Designing a minibinder against PTS galactitol transporter subunit IIB

The target is PTS galactitol transporter subunit IIB, from Bacillaceae.

Target sequence: MNKIIVACGTGVATSTSVIEQIREYLESNGYQAEFYQCRTSEIASQIQSVNPDVIVSTAEVNLDTDIPVLRGVPFLTGLGVEEVNEEIKSYLQRG

Starting binder: SSEEERRAVLRLIADYIAEIREVGDYLADYVRRGSISKDDALRKYENDVEEMVRDLDEETRHLEDREIERLLEEFEREAERLIEDFRERIENQ

The predicted pose of the binder on its target:
Amino acid sequence: MNKIIVACGTGVATSTSVIEQIREYLESNGYQAEFYQCRTSEIASQIQSVNPDVIVSTAEVNLDTDIPVLRGVPFLTGLGVEEVNEEIKSYLQRG
Amino acid sequence: SSEEERRAVLRLIADYIAEIREVGDYLADYVRRGSISKDDALRKYENDVEEMVRDLDEETRHLEDREIERLLEEFEREAERLIEDFRERIENQ
């Protein structure tokens, strides 16, 4: 099962919106994923428990990890959304 | 305690400010690349920041504390300053 951490600097409503945009794109393209939301300050601790395939963060983070960390700001601005969704998908397995 | 609530609100404000700045950096880059006009970027930035201010207000409106109200008012003024700083930034790049 694909696992995605979505981290926002702000509250739950923002994270939920980002997750729904990603979920909608992935499902329409034949992908499924489990989503784990947290604040950007919590990402390091969440990596150990989740072991995600990709991390999407709306704020800059300095992490010592091999897991891909993608910039989630496109989901806030509406600019470059397809490009970031395609990059997310590139780290996942269909089905 | 009230002190713990005030510290939590300060952390939350710091998180919102960081996100506001990240959005600004992203939009400023799009302007620099010529992918969006200055006017459109400013309009979008204003809208995004205003939405974040509303979100924080909704997250904190159940708290009945005068110091928290003061902190939130200060945040709103800082958000306005960040919008103005963004306007100047994209005009000068």

All structures and outcomes here are computed predictions, not laboratory measurements.

Round 1. Predicted binding after Y16H+V23G deteriorates sharply, so the starting design remains the incumbent, the best so far. In the binder's first helix, Tyr16 rests against target Thr10, while Val23 just grazes target Val73, Leu76 and Thr77. The variant cannot be placed reliably on the target. Lost bulk or a helix loosened by glycine could be responsible.

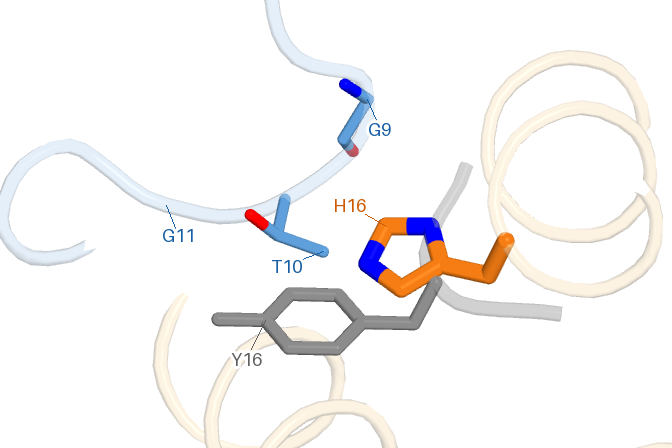
Y16H beside target Gly9, Thr10 and Gly11, with the old side chain gray, the new one orange and target residues blue. These views use one predicted model apiece and draw its polar contacts as dashes; the text follows the consensus of the predictions, so the two can differ.

Round 2. What L12R+D55E does is boost predicted binding, and both changes enter the incumbent. In the second helix, Asp55 hardly reaches target Thr14. Glutamate, one carbon longer, hydrogen-bonds to it and to the target's Gly11 backbone, so reach plausibly matters. Binder Arg12 lies against target Arg39, which leucine only brushed, despite their shared positive charge. Neither change can be credited alone.

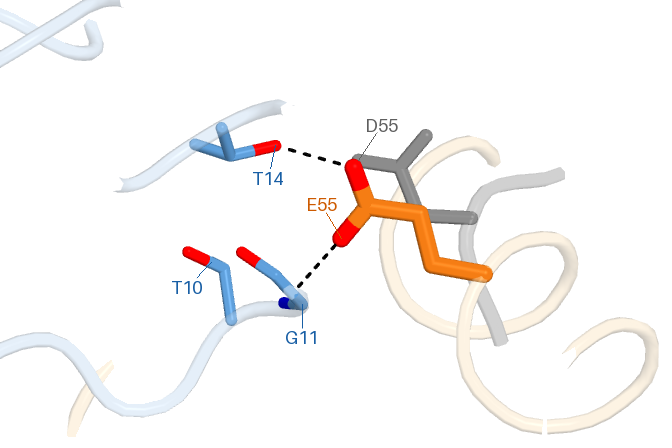
D55E beside target Thr10, Gly11 and Thr14.

Round 3. With R12I+Y26A, the binder's hold is expected to loosen greatly, and the pair is discarded. Tyr26, in the first helix, covers target Arg71, Val73, Pro74, Thr77 and Leu79 and hydrogen-bonds to the Leu79 backbone. Alanine cannot span that surface, a likely reason why no dependable complex emerges, although replacing binder Arg12 may contribute.

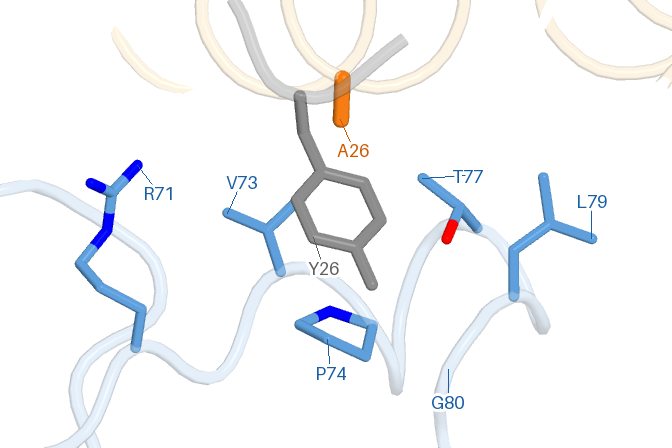
Y26A beside target Arg71, Val73, Pro74, Thr77 and Leu79.

Round 4. Binding is modelled for A18F+E55Q, which hurts it, and the incumbent stays. Phe18, in the first helix, adds contact with target Ala59 and Glu60. Binder Gln55 keeps the hydrogen bond to target Thr14 but loses the one to the Gly11 backbone. A charged carboxylate may suit this loop's backbone better than a neutral amide does, though Phe18 could share the blame.

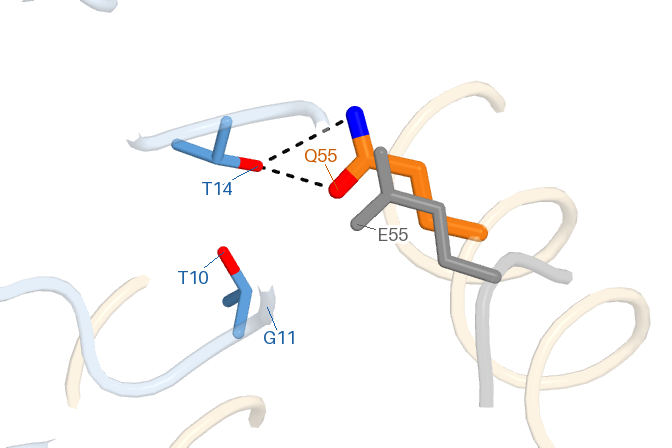
E55Q beside target Thr10, Gly11 and Thr14.

Round 5. Y26L+Y30Q is likely, relative to the incumbent, to be highly detrimental to binding, and is dropped. These binder tyrosines sit one helical turn apart, and both touch target Leu79. Without them, the binder's position becomes uncertain. Leucine is hydrophobic but has neither a broad ring nor a hydroxyl, and polar glutamine is presumably a poor cover for Leu79.

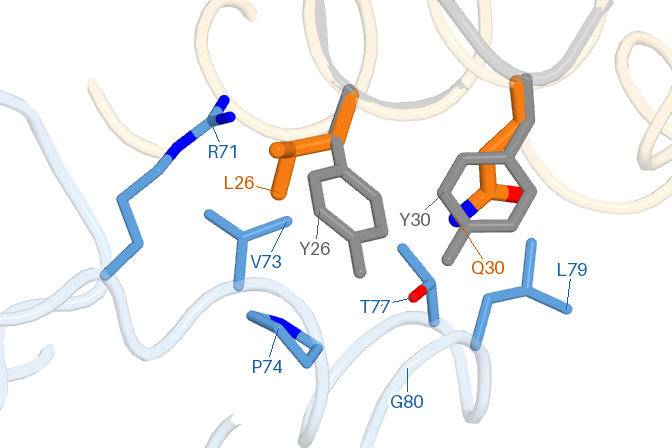
Y26L+Y30Q laid onto the earlier design's pose, beside target Val73, Pro74, Thr77 and Leu79.

Round 6. Computed binding after D15F+Y16F falls steeply, so neither is kept. In the incumbent, binder Asp15 hydrogen-bonds to target Thr40 and Ser41, and binder Tyr16 to the target's Gly11 backbone. Both phenylalanines still touch the target, but their side chains cannot make those bonds. This region seems to need polar partners as well as bulk.

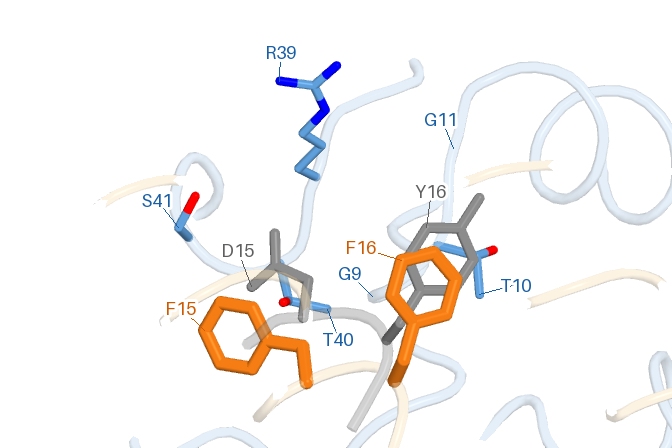
D15F+Y16F beside target Gly9, Thr10, Gly11, Thr40 and Ser41.

Round 7. What R87E does, basically, is leave predicted binding as it was, and the incumbent stands. Position 87, in the binder's third helix, has no lasting target contact with either side chain, which probably explains why reversing its charge matters so little.

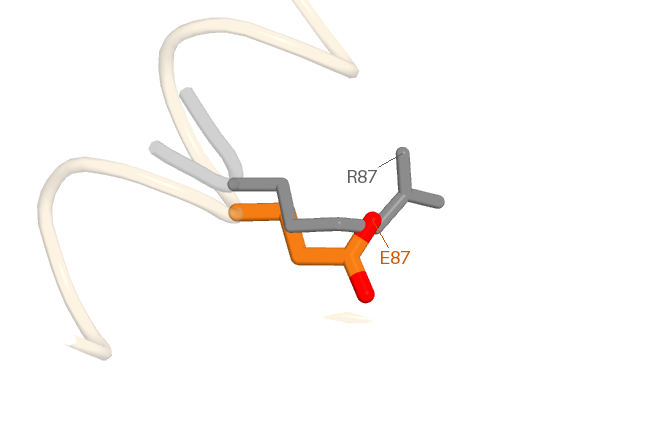
R87E, with no target residue close enough to be drawn.

Round 8. Provided D48F is present, the modelled hold tightens greatly, and this variant becomes the incumbent. Asp48, in the second helix, scarcely meets target Leu76 and Thr77, whereas phenylalanine settles against Leu76. Binder Arg12 also gains hydrogen bonds to the backbone of target Gly9 and Thr10. As a lone change, D48F earns the credit, probably because it offers a hydrophobic target residue a nonpolar ring in place of a charge.

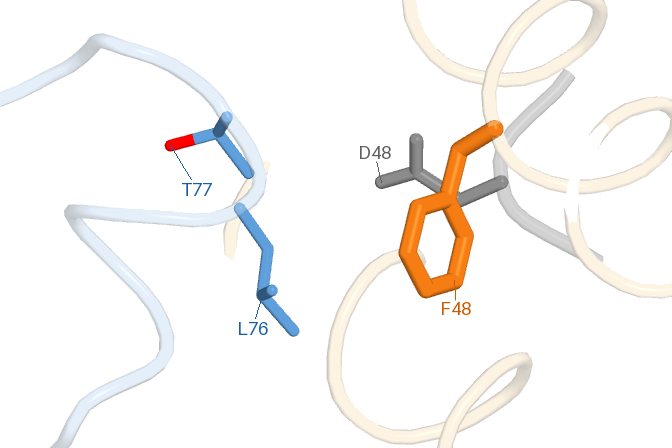
D48F beside target Leu76 and Thr77.

Round 9. Binding is modelled for E19T+R54P, which helps it, and both changes are carried forward. Glu19, in the first helix, touches target Thr10, Thr58 and Leu76 and hydrogen-bonds to Thr58. Threonine keeps only the Thr10 contact. Binder position 54 stays clear of the target throughout. The contacts do not explain the gain, though removing a partly buried charge might.

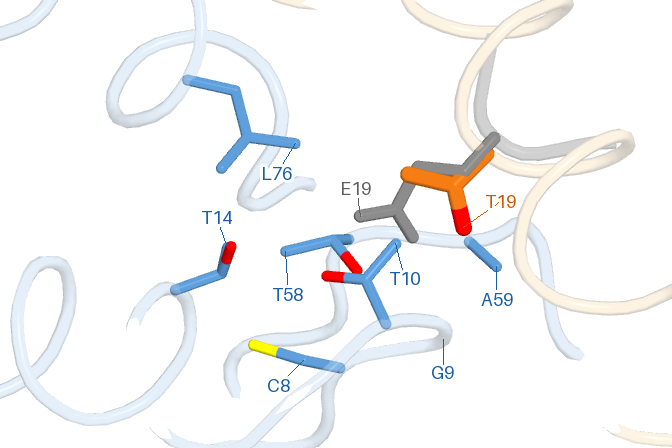
E19T beside target Thr10, Thr58 and Leu76.

Round 10. E22L+L27F is likely neutral for binding, and is not adopted. Binder Glu22 forms a salt bridge with target Arg71 but also sits near the like-charged target Glu60. Leucine gives up both and leans on target Ala59. Binder Phe27 retains leucine's contact with target Thr77 and adds Leu79, while binder Arg12 loses its backbone hydrogen bonds. Gains and losses may cancel.

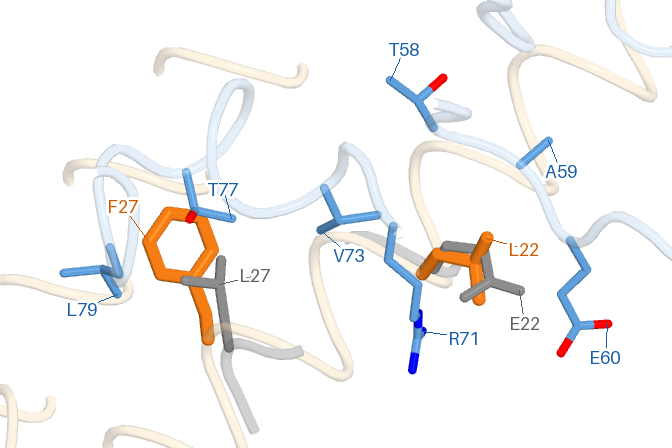
E22L+L27F beside target Ala59, Glu60, Arg71, Thr77 and Leu79.

Round 11. Predicted binding after R12K+Y26Q deteriorates, leaving the incumbent in place. Binder Lys12 remains near the positive charge of target Arg39 but lacks arginine's bonds to the Gly9 and Thr10 backbone. Binder Gln26 hydrogen-bonds to target Thr77 and the Leu79 backbone, yet no longer covers Arg71, Pro74 or Leu79. Hydrogen bonding alone apparently cannot replace the ring, though lysine may also cost something.

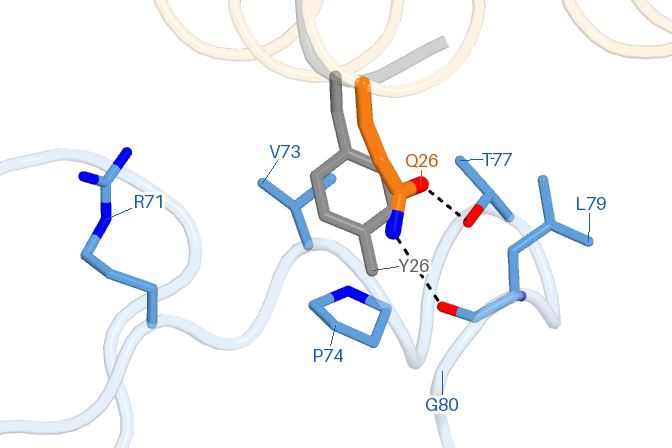
Y26Q beside target Arg71, Val73, Pro74, Thr77 and Leu79.

Round 12. What E22Y+M52S does is reduce expected binding, so it is set aside. Binder Tyr22 spreads over target Thr58, Ala59, Glu60, Arg71 and Val73 but forfeits the salt bridge. In the second helix, shortening Met52 to serine nearly removes its contact with target Thr10. Either change could be the cause, and touching more residues evidently guarantees nothing.

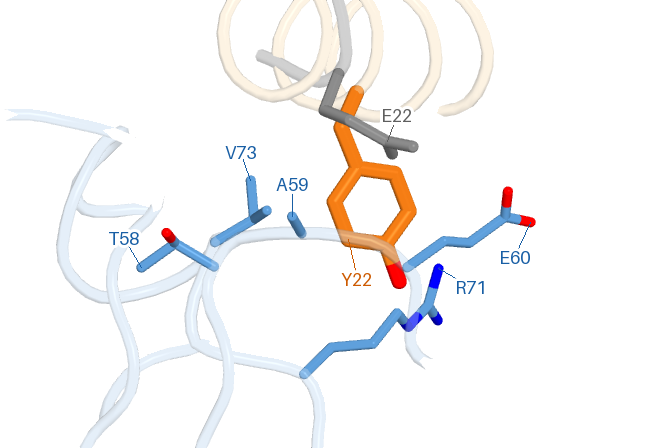
E22Y beside target Thr58, Ala59, Glu60, Arg71 and Val73.

Round 13. With E5N+E22L, the predicted hold tightens, giving a new incumbent. Binder Leu22 again trades its charged interactions for contact with target Ala59, and escaping repulsion from Glu60 may outweigh the lost salt bridge. Binder position 5 makes no stable contact before or after. Comparison with round 10 hints that Phe27 masked a benefit there, but an indirect effect of Asn5 remains possible.

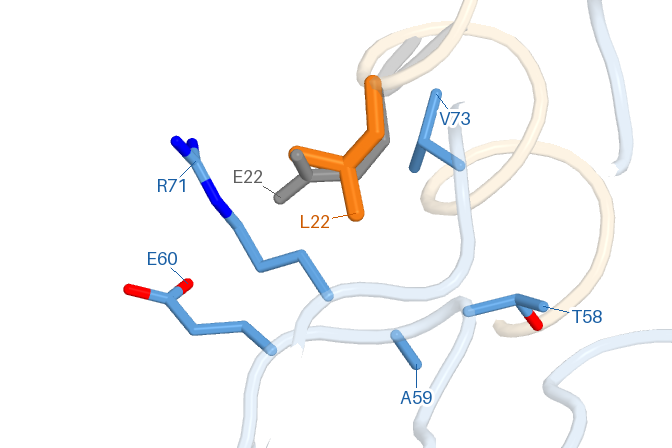
E22L beside target Ala59, Glu60 and Arg71.

Round 14. Binding is modelled for R12L+I68V, which neither helps nor hurts it, and the incumbent stays. Binder Leu12 still touches target Arg39, shedding both the backbone hydrogen bonds and the like-charge pairing, and binder Asp15 gains a salt bridge to Arg39. Position 68, in the third helix, is off the interface. Arginine at 12 therefore looks dispensable here.

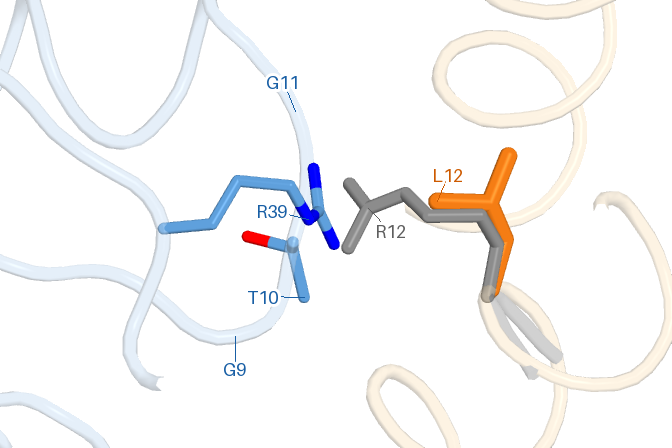
R12L beside target Gly9, Thr10 and Arg39.

Round 15. Y26V+Y30L is likely to be strongly detrimental to binding, and is rejected. Binder Val26 reaches only target Val73, losing Pro74, Thr77 and Leu79 along with the backbone hydrogen bond. Binder Leu30 hardly meets Leu79. As in round 5, smaller side chains seem unable to cover this patch.

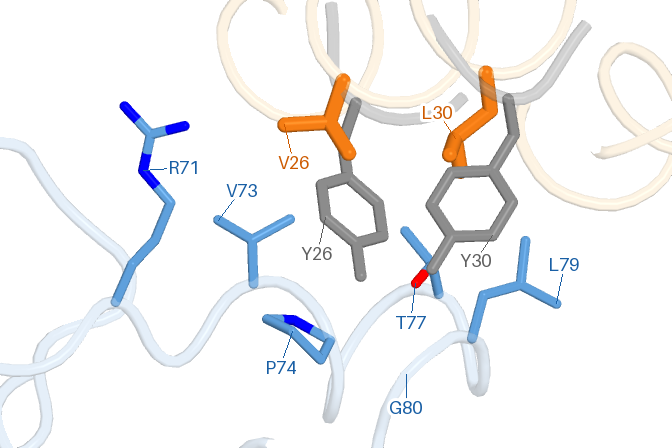
Y26V+Y30L beside target Val73, Pro74, Thr77 and Leu79.

Round 16. Predicted binding after L27F+E59M deteriorates sharply, and the incumbent stands. Binder Phe27 again reaches target Leu79, but binder Lys44 loses its hydrogen bond to the Thr77 backbone. In the second helix, Met59 cannot form glutamate's salt bridge with target Arg39. Since Phe27 appeared in a neutral pair earlier, the lost bridge is the likelier cause, though it is not tested alone.

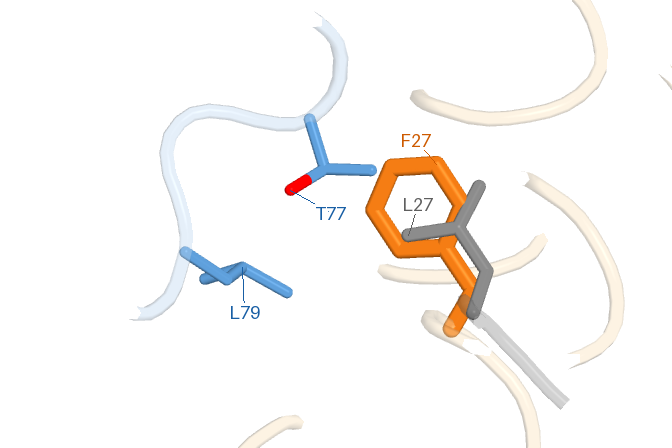
L27F beside target Thr77 and Leu79.

The best design overall comes from round 13 and carries E5N+L12R+E19T+E22L+D48F+R54P+D55E. It is predicted to bind far better than the starting design, with a confidently modelled interface.

Final binder: SSEENRRAVLRRIADYIATIRLVGDYLADYVRRGSISKDDALRKYENFVEEMVPELDEETRHLEDREIERLLEEFEREAERLIEDFRERIENQ

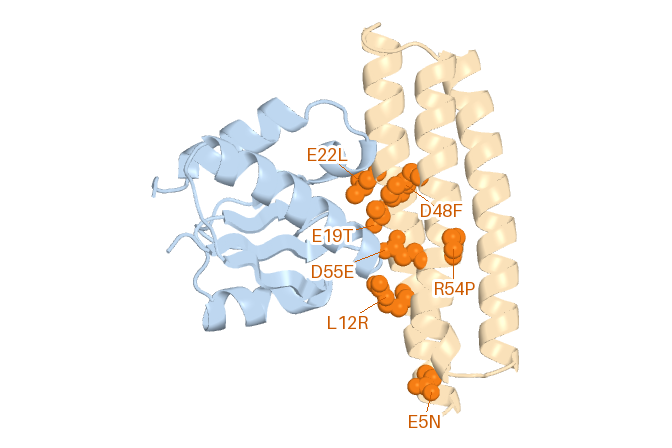
The final complex, with the target pale blue, the binder pale orange and side chains that differ from the start as orange spheres.

The predictions favor a binder that serves two kinds of target surface. The largely hydrophobic stretch from Val73 to Leu79 wants aromatic cover: binder Phe48 against Leu76, the one gain traced to a single change, and Tyr26 across the patch, supported by Tyr30. The region from Gly9 to Thr14 wants hydrogen-bonding partners, namely binder Tyr16 and Glu55, with Met52 and Thr19 resting against target Thr10. Target Arg39 appears to want an acid, supplied by binder Glu59. Leucine suits binder position 22, beside target Ala59, while position 12 accepts arginine or leucine.

The predictions argue against shrinking Tyr26, stripping the polar groups from binder positions 15 and 16, removing the charge at 55 or 59, and leaving aspartate at 48. Most of these lessons come from paired changes, so they are less certain than the preference for Phe48.